Nanobody substitutions at an interface with steroid Delta-isomerase

The target is steroid Delta-isomerase from Actinomycetes: MTFPAMPPAVLQFFRASRDGDAETWAAAFAEDGVFHDPIGTPPITGRTAIRDFIASVVPGFRPFLGLTPTHAHTVGNHVAVTWYGAAVTPTGKPVNWSGINVYELDDNGLIQEARAYFDPAVFKAQLDH

The starting nanobody, numbered sequentially along its chain, is: QVQLQESGGGLVQPGGSLRLSCAASGFTLSISFISWVRQAPGEGREWVSDIFERWGITFYADSVKGRFTIARDNVKNTLYLLMDSLKSDDTAVYYCARRLAVGRNPGGPYDHWGQGTQVTVSS

Predicted structure:
């Protein structure tokens, strides 16, 4: 599998997601970094809060397979990435979704802000109530 | 600091309904997976349902699917479990718990638990 070219912190974000590694995933962010996941929900501020958020999400699936970037464009300290996500629910159903993330990097190349654009309705439609 | 408190349990006949509540304090429910987990007398803990509102996710164990509904009230920071078509097999202490990862256990790693509320389904 070949990922598109991306700045190291953004690459770390996606690789850590596929490993289910909350510590390494959150370490891609600046200490005061901000994560909108998805956009339109209250942002998660600070690396520690982001780590705890991810550490709550990953075990909600069996397994969380992670996010796979498909296309990426970098302009200065801004990165736009299309991706797809995959996971298996606690009852064994596969779920797949996709979206776009936009990142702003700080002067040290860490993620200062990440904005995730995906439609929760696509995810919900795969869950049979 | 983090606390979860369940209420709404009781005695009900087979086929009946109950609504359990889980009041959260010391954290905001929306940033975590929150689970309902139950334990029958002399048995291990059994995962029942999950909610993660930010992503619109709800999950149910096969044993309760179609009968139980998990919901939340963001203003009250309260989680609910609406239980319909109750069976004797549903008799248990019901806990709400906050999931915070270290493993792949079906019940998941939990860092905080409520005290539980008893549900008894008996004629």
């Amino acid at each position: 599998m070949t990922f598109p070219a991306m700045p190291p912190a953004v690459l770390q974000f996606f690789r850590a997601s596929r490993d289910g590694d909350a510590e390494t995933w959150a370490a891609a962010f600046a200490e005061d970094g901000v994560f909108h996941d998805p956009i339109g929900t209250p942002p998660i501020t600070g690396r520690t809060a982001i780590r705890d958020f991810i550490a709550s999400v990953v075990p909600g699936f069996r397994p969380f397979l992670g996010l796979t970037p498909t296309h990426a464009h970098t302009v200065g300290n801004h990165v736009a990435v299309t991706w797809y996500g995959a996971a298996v629910t606690p009852t064994g159903k596969p779920v797949n979704w996709s979206g776009i993330n936009v990142y702003e990097l700080d002067d040290n190349g860490l993620i200062q802000e990440a904005r995730a654009y995906f439609d929760p309705a696509v995810f919900k439609a795969q869950l049979d109530h | 600091q983090v606390q979860l408190q369940e209420s709404g349990g009781g005695l009900v006949q087979p086929g009946g309904s109950l609504r359990l509540s889980c009041a959260a304090s010391g954290f905001t429910l929306s940033i975590s997976f929150i689970s309902w987990v139950r334990q029958a007398p002399g048995e291990g803990r059994e995962w029942v349902s999950d909610i993660f509102e930010r992503w619109g996710i709800t999950f149910y164990a096969d044993s309760v699917k179609g009968r139980f509904t998990i919901a939340r009230d963001n203003v009250k920071n309260t989680l609910y479990l609406l239980m319909d078509s109750l069976k004797s097999d549903d008799t248990a202490v019901y806990y709400c718990a906050r999931r915070l990862a270290v493993g792949r256990n079906p019940g998941g790693p939990y860092d905080h638990w409520g005290q539980g509320t008893q549900v008894t389904v008996s004629s």

Every structure and binding outcome described here is computed rather than measured.

Trial 1 makes R54W/W55H/G103Y in the starting design, our first template, and predicted affinity falls sharply. In the template, binder Arg54 hydrogen-bonds to target Thr41 and the backbone of Asp37 and Pro42, while binder Trp55 bonds to target Asp37 and lies among Val57, Phe61, Phe64 and Phe118. The variant has no reliable placement, but tryptophan probably cannot reproduce the arginine's bonds, and histidine would fill less of the hydrophobic pocket.

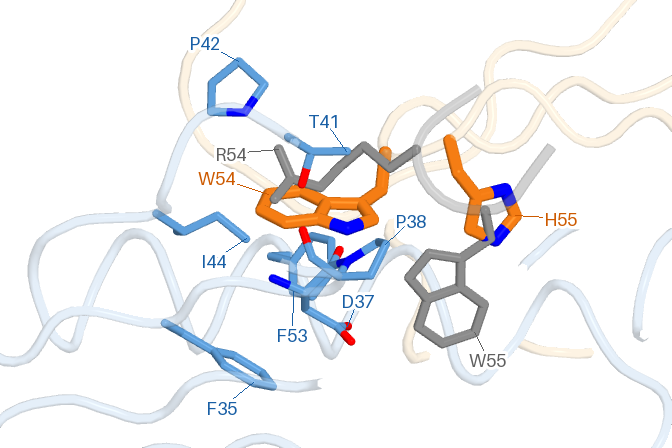
R54W/W55H overlaid on the template pose, with old side chains gray, new ones orange, and target residues, including Asp37, Thr41 and Pro42, blue. These views use one predicted model apiece and draw its polar contacts as dashes; some don't hold up in repeat predictions, and the text doesn't count them.

Trial 2, F33W/F59V/A101F, is predicted to bind worse. Binder Trp33 keeps the phenylalanine's contacts with target Gly60 and Phe61, but trades packing against Ser56 and Val57 for hydrogen bonds to their backbone. Binder Val59 no longer reaches target Phe61, Pro90 or Leu127, and binder Phe101 loses the main-chain bond to target Ala55. Any of these losses could contribute.

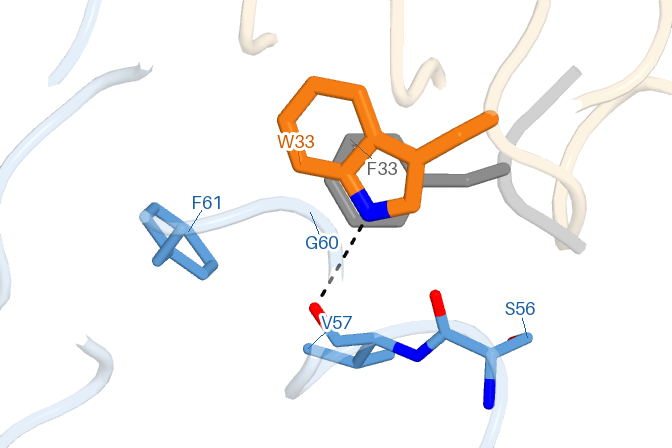
F33W beside target Ser56, Val57, Gly60 and Phe61.

Trial 3, F59Y/R99K/L100I, is predicted to destabilize the complex severely. The template sets Phe59 against target Phe61, Thr89, Pro90 and Leu127, and its Arg99 and Leu100 follow the target helix from Asp52 to Pro59. The substitutions look conservative, though burying a hydroxyl or moving a branch nearer the backbone can be costly. With no dependable model of the variant, the cause stays open.

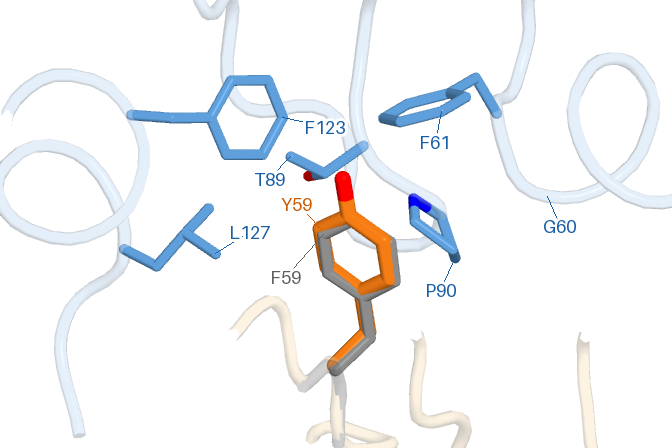
F59Y overlaid on the template pose, near target Phe61, Thr89, Pro90 and Leu127.

In trial 4, F33E/F52L/R99L, predicted affinity is far lower. Binder Phe33 and Phe52 both cover target Val57 in the template, and binder Arg99 hydrogen-bonds to the backbone of target Pro59. The variant cannot be placed with confidence. Glutamate would bring charge to a largely nonpolar patch, and a leucine side chain cannot donate the arginine's bond.

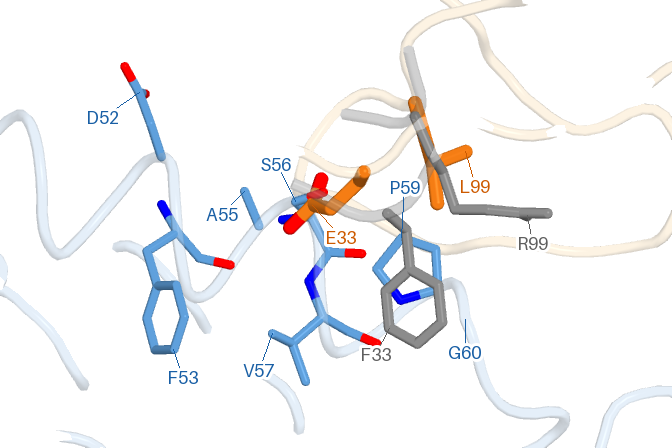
F33E/R99L overlaid on the template pose, near target Ser56, Val57 and Pro59.

Trial 5, G56F/T58L/P109Y, is predicted to be very harmful. Binder Gly56 and Pro109 have no persistent target contact, and Thr58 only grazes target Leu127, so the contacts do not explain why the binding mode becomes uncertain. Replacing glycine and proline may alter the shapes of the loops.

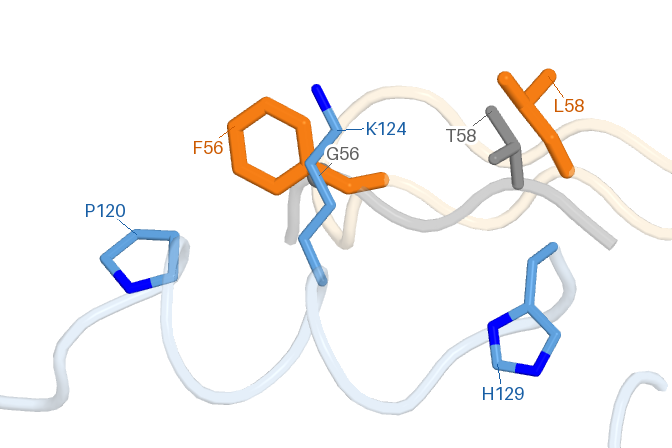
G56F/T58L with target Pro120, Lys124 and His129.

With F52N/I57L/L100G in trial 6, the nanobody is predicted to bind much worse. In the template, binder Phe52 meets target Phe53 and Val57, binder Ile57 meets target Phe61 and Phe123, and binder Leu100 meets target Asp52 and Ala55. No clear pose emerges, plausibly because asparagine and glycine remove so much nonpolar surface.

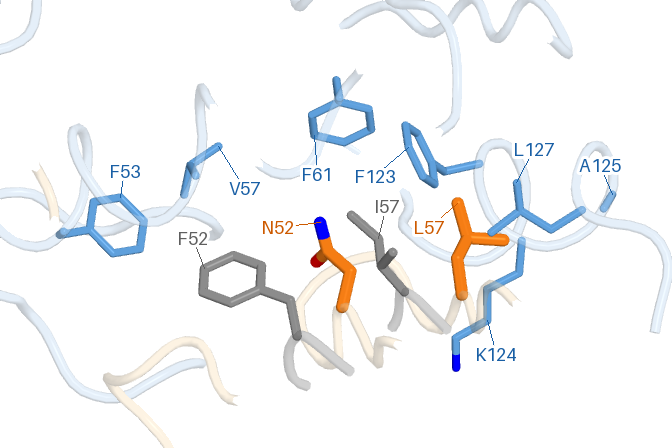
I57L/F52N overlaid on the template pose, near target Phe53, Val57, Phe61 and Phe123.

Trial 7 introduces F33R/I57L/P109N, and predicted affinity decreases steeply. Arginine would put a long, charged side chain where binder Phe33 rests on target Ser56, Val57, Gly60 and Phe61. As with glutamate, charge may be unwelcome here, but the pose is unresolved and the other substitutions could share the blame.

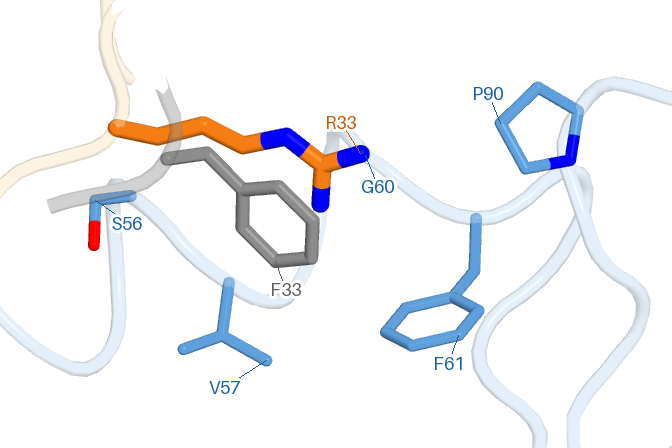
F33R with target Ser56, Val57, Gly60, Phe61 and Pro90.

Trial 8, F52W/G56E/F59T, is predicted to destabilize the complex greatly. Tryptophan may be too bulky for the place binder Phe52 occupies against target Phe53 and Val57, while threonine would cover less of the target surface around Pro90 than binder Phe59 does. Both are inferences from the template, since the variant docks unconvincingly.

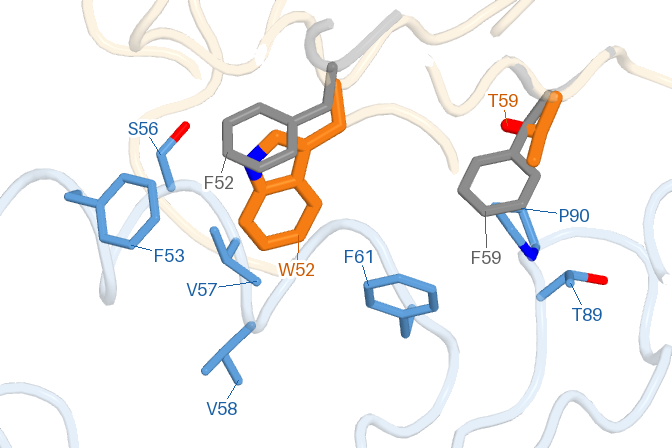
F59T/F52W overlaid on the template pose, near target Phe53, Val57, Thr89 and Pro90.

For trial 9, F33Y/F52L/R54G, predicted affinity is much lower. Glycine deletes the side chain through which binder Arg54 bonds to target Asp37, Thr41 and Pro42, and leucine removes the binder's ring beside target Phe53 and Val57. Weakening these neighbouring contacts together may be why no settled pose is found.

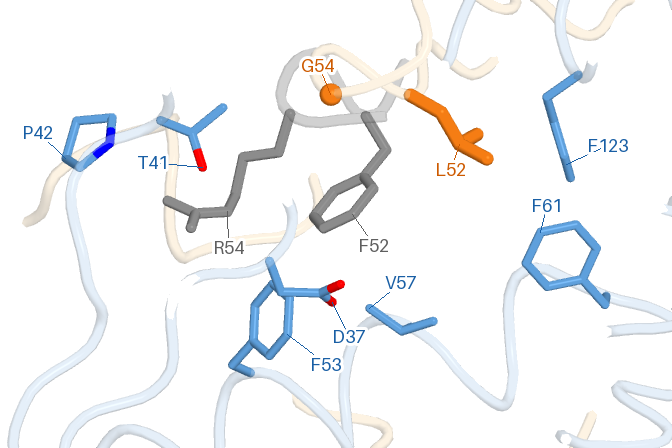
R54G/F52L overlaid on the template pose, near target Asp37, Thr41, Pro42 and Phe53.

Trial 10, I57E/T58Y/R99L, is predicted to be strongly harmful. A carboxylate would replace binder Ile57 against target Phe61 and Phe123, which are poor partners for it, and binder position 99 would again lose its means of bonding to the backbone of target Pro59. The variant's own contacts are too uncertain to read.

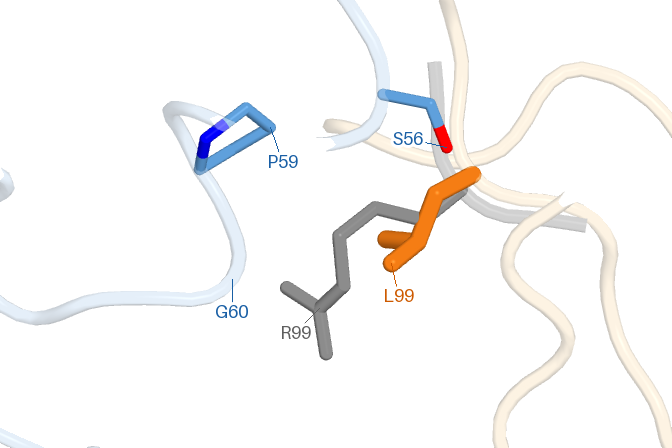
R99L overlaid on the template pose, near target Ser56, Pro59 and Gly60.

Trial 11 makes F33V/E53V/R99K, and predicted affinity increases greatly, so this becomes the template. Binder Val33 keeps its backbone bond to target Ser56 and its packing against Ser56 and Val57, but gives up Gly60 and Phe61. The smaller residue may let its neighbours resettle: binder Phe52 leaves target Phe53 and gains Gly60, while binder Ile31 gains target Ile44 and Phe53. Binder Lys99 also retains a backbone bond to target Ser56, though it loses the bond to Pro59 and lies near the like-charged Arg62. Binder Val53, like the glutamate before it, makes no lasting contact. No single substitution can be credited, but R99K, also present in trial 3, is evidently acceptable in this setting.

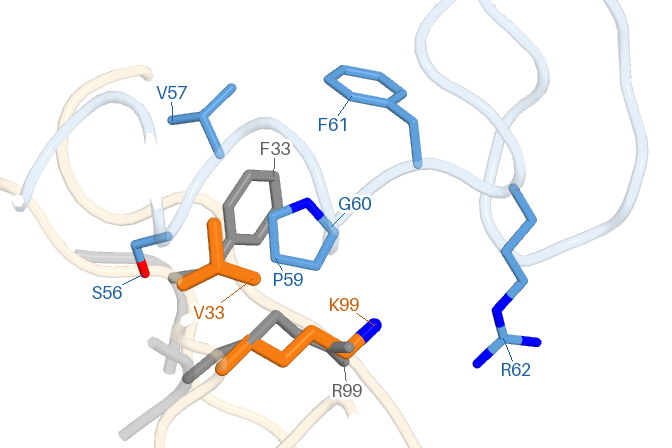
R99K/F33V with target Ser56, Val57, Pro59 and Arg62.

Trial 12, F59L/A101R/V102L, is predicted to stabilize the complex and is carried forward as the template. Binder Leu102 reaches target Arg51 and Ala55, where valine had no regular contact, and binder Arg101 preserves the main-chain bond to target Ala55. Binder Leu59 holds target Pro90 and Leu127 but releases Thr89 and Thr91, while binder Ile31 adds target Ala49. Wider coverage of the helix is a plausible source of the gain.

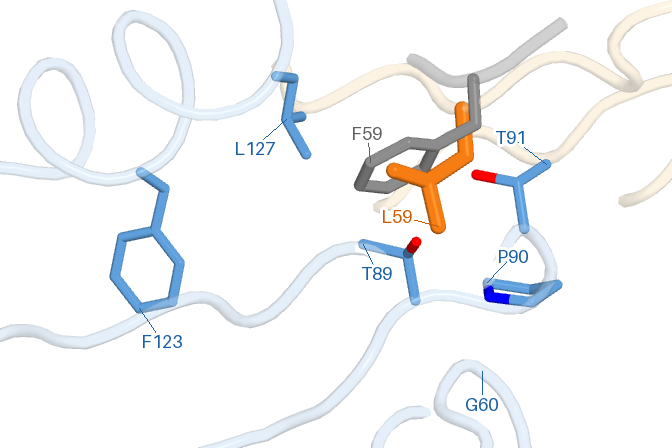
F59L with target Thr89, Pro90, Thr91 and Leu127.

Trial 13, I31Y/W55R/P109S, is predicted to bind far worse. In this template, binder Trp55 sits among target Phe53, Val57, Phe118 and Pro120, an unpromising place for arginine. Tyrosine may crowd the niche of binder Ile31 at target Ile44, Ala49 and Phe53, and serine replaces a binder proline that now touches target Pro59. There is no trustworthy pose to distinguish these effects.

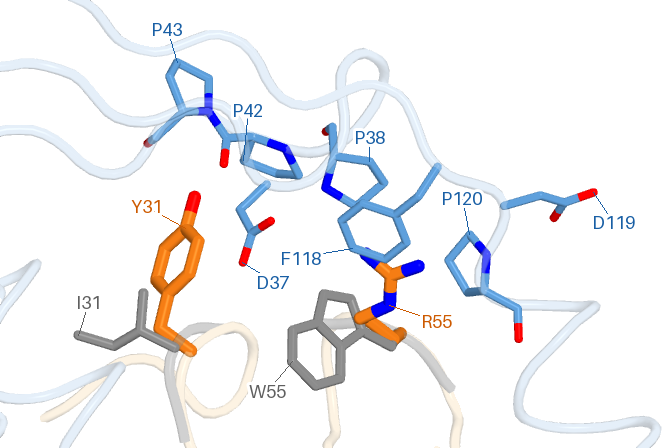
W55R/I31Y overlaid on the template pose, near target Asp37, Pro42, Phe118 and Pro120.

In trial 14, I31L/R54Q/L59Y, predicted affinity decreases sharply. The substitutions affect binder Ile31 and Arg54, both against target Ile44 and Phe53, and binder Leu59, against target Pro90 and Leu127. As in trial 3, tyrosine at binder position 59 accompanies an undefined pose, which suggests, without proving, that its hydroxyl fits poorly.

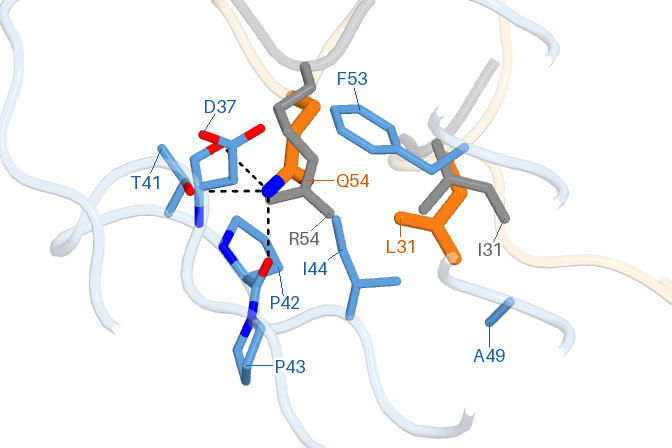
R54Q/I31L with target Thr41, Pro42, Ile44, Ala49 and Phe53.

Trial 15, I57L/K99T/L100N, is predicted to be harmful. Binder Leu57 adds target Phe61, but binder Thr99 loses the backbone bond to target Ser56, and binder Asn100 only brushes the helix where leucine lay against target Asp52 and Ala55. The backbone bonds from binder Val33 to target Ser56 and from binder Arg101 to target Ala55 also disappear. A looser hold on the helix seems to outweigh the added packing.

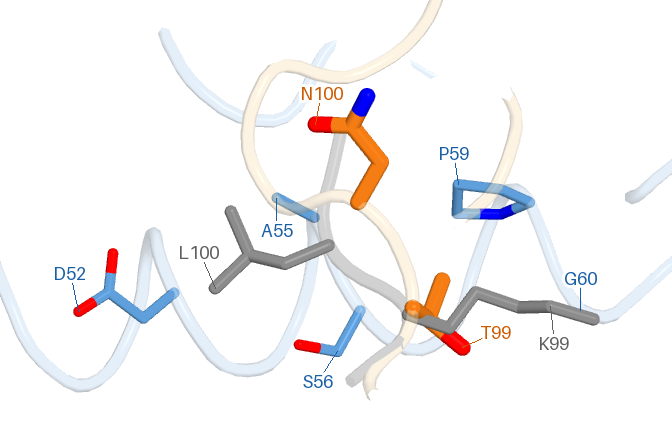
K99T/L100N with target Asp52, Ala55, Ser56 and Pro59.

Trial 16, R54Q/L59F/G108E, is predicted to bind better and becomes the template. Binder Gln54 keeps the arginine's hydrogen bonds to target Thr41 and the Pro42 backbone, so a positive charge appears unnecessary, and R54Q alone is unlikely to explain trial 14. The restored binder Phe59 meets target Thr89 and Pro90, giving up Leu127, while binder position 108 still has no steady contact. Elsewhere, binder Trp47 gains target Thr91 and binder Trp55 gains target Phe61, although binder Lys99 loses target Pro59 and again approaches Arg62. The benefit belongs to the combination.

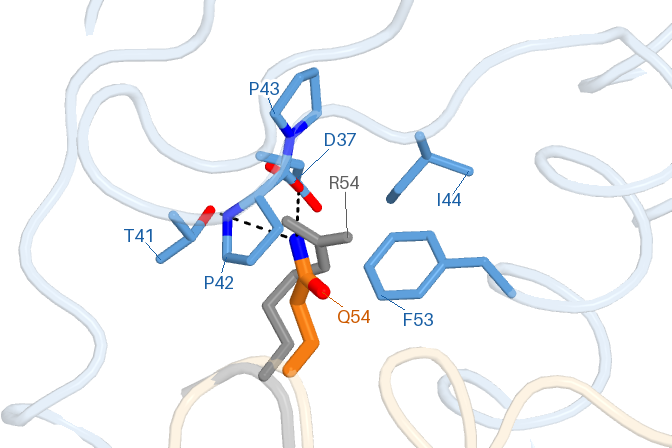
R54Q with target Thr41, Pro42, Ile44 and Phe53.

The best design overall carries F33V/E53V/R54Q/R99K/A101R/V102L/G108E, has a confidently modelled interface, and is predicted to bind far better than the start. Its sequence is: QVQLQESGGGLVQPGGSLRLSCAASGFTLSISVISWVRQAPGEGREWVSDIFVQWGITFYADSVKGRFTIARDNVKNTLYLLMDSLKSDDTAVYYCARKLRLGRNPGEPYDHWGQGTQVTVSS

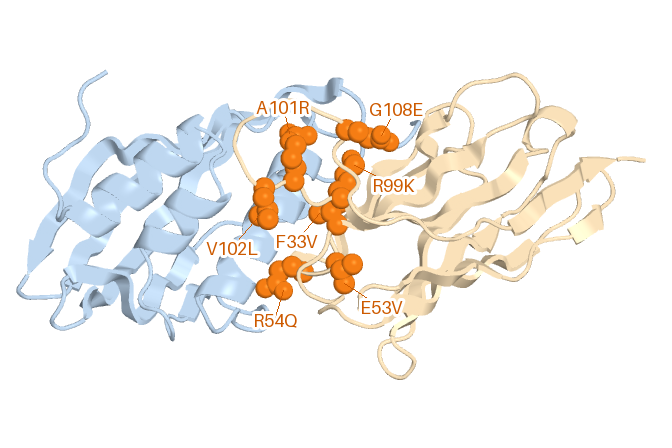
The whole final complex, with the target pale blue, the binder pale orange, and side chains that differ from the start as orange spheres.

The predictions favor a binder that holds the target's helical stretch from Ala49 to Gly60 with backbone hydrogen bonds and snug nonpolar packing. Binder positions 33 and 99 bond to target Ser56, and position 101 to target Ala55. The favored side chains are a compact valine at 33, lysine or arginine at 99, and alanine or arginine at 101, supported by binder Ile31, Phe52, Leu100 and Leu102. Beside the helix, the models favor binder Trp55 in the target's phenylalanine-rich pocket, binder Ile57 against target Phe123, and a long hydrogen-bond donor, glutamine or arginine, at binder position 54 for target Thr41 and Pro42. Binder Trp47 and a phenylalanine or leucine at 59 cover target Pro90.

The predictions disfavor combinations that give the binder charge or extra bulk at 33, charge at 55 or 57, a hydroxyl at 59, or a small or polar residue at 100, as well as those that replace its Ile31, Phe52, Trp55, Gly56 or Pro109. Because every trial changes several residues, these are tendencies of combinations rather than verdicts on single substitutions.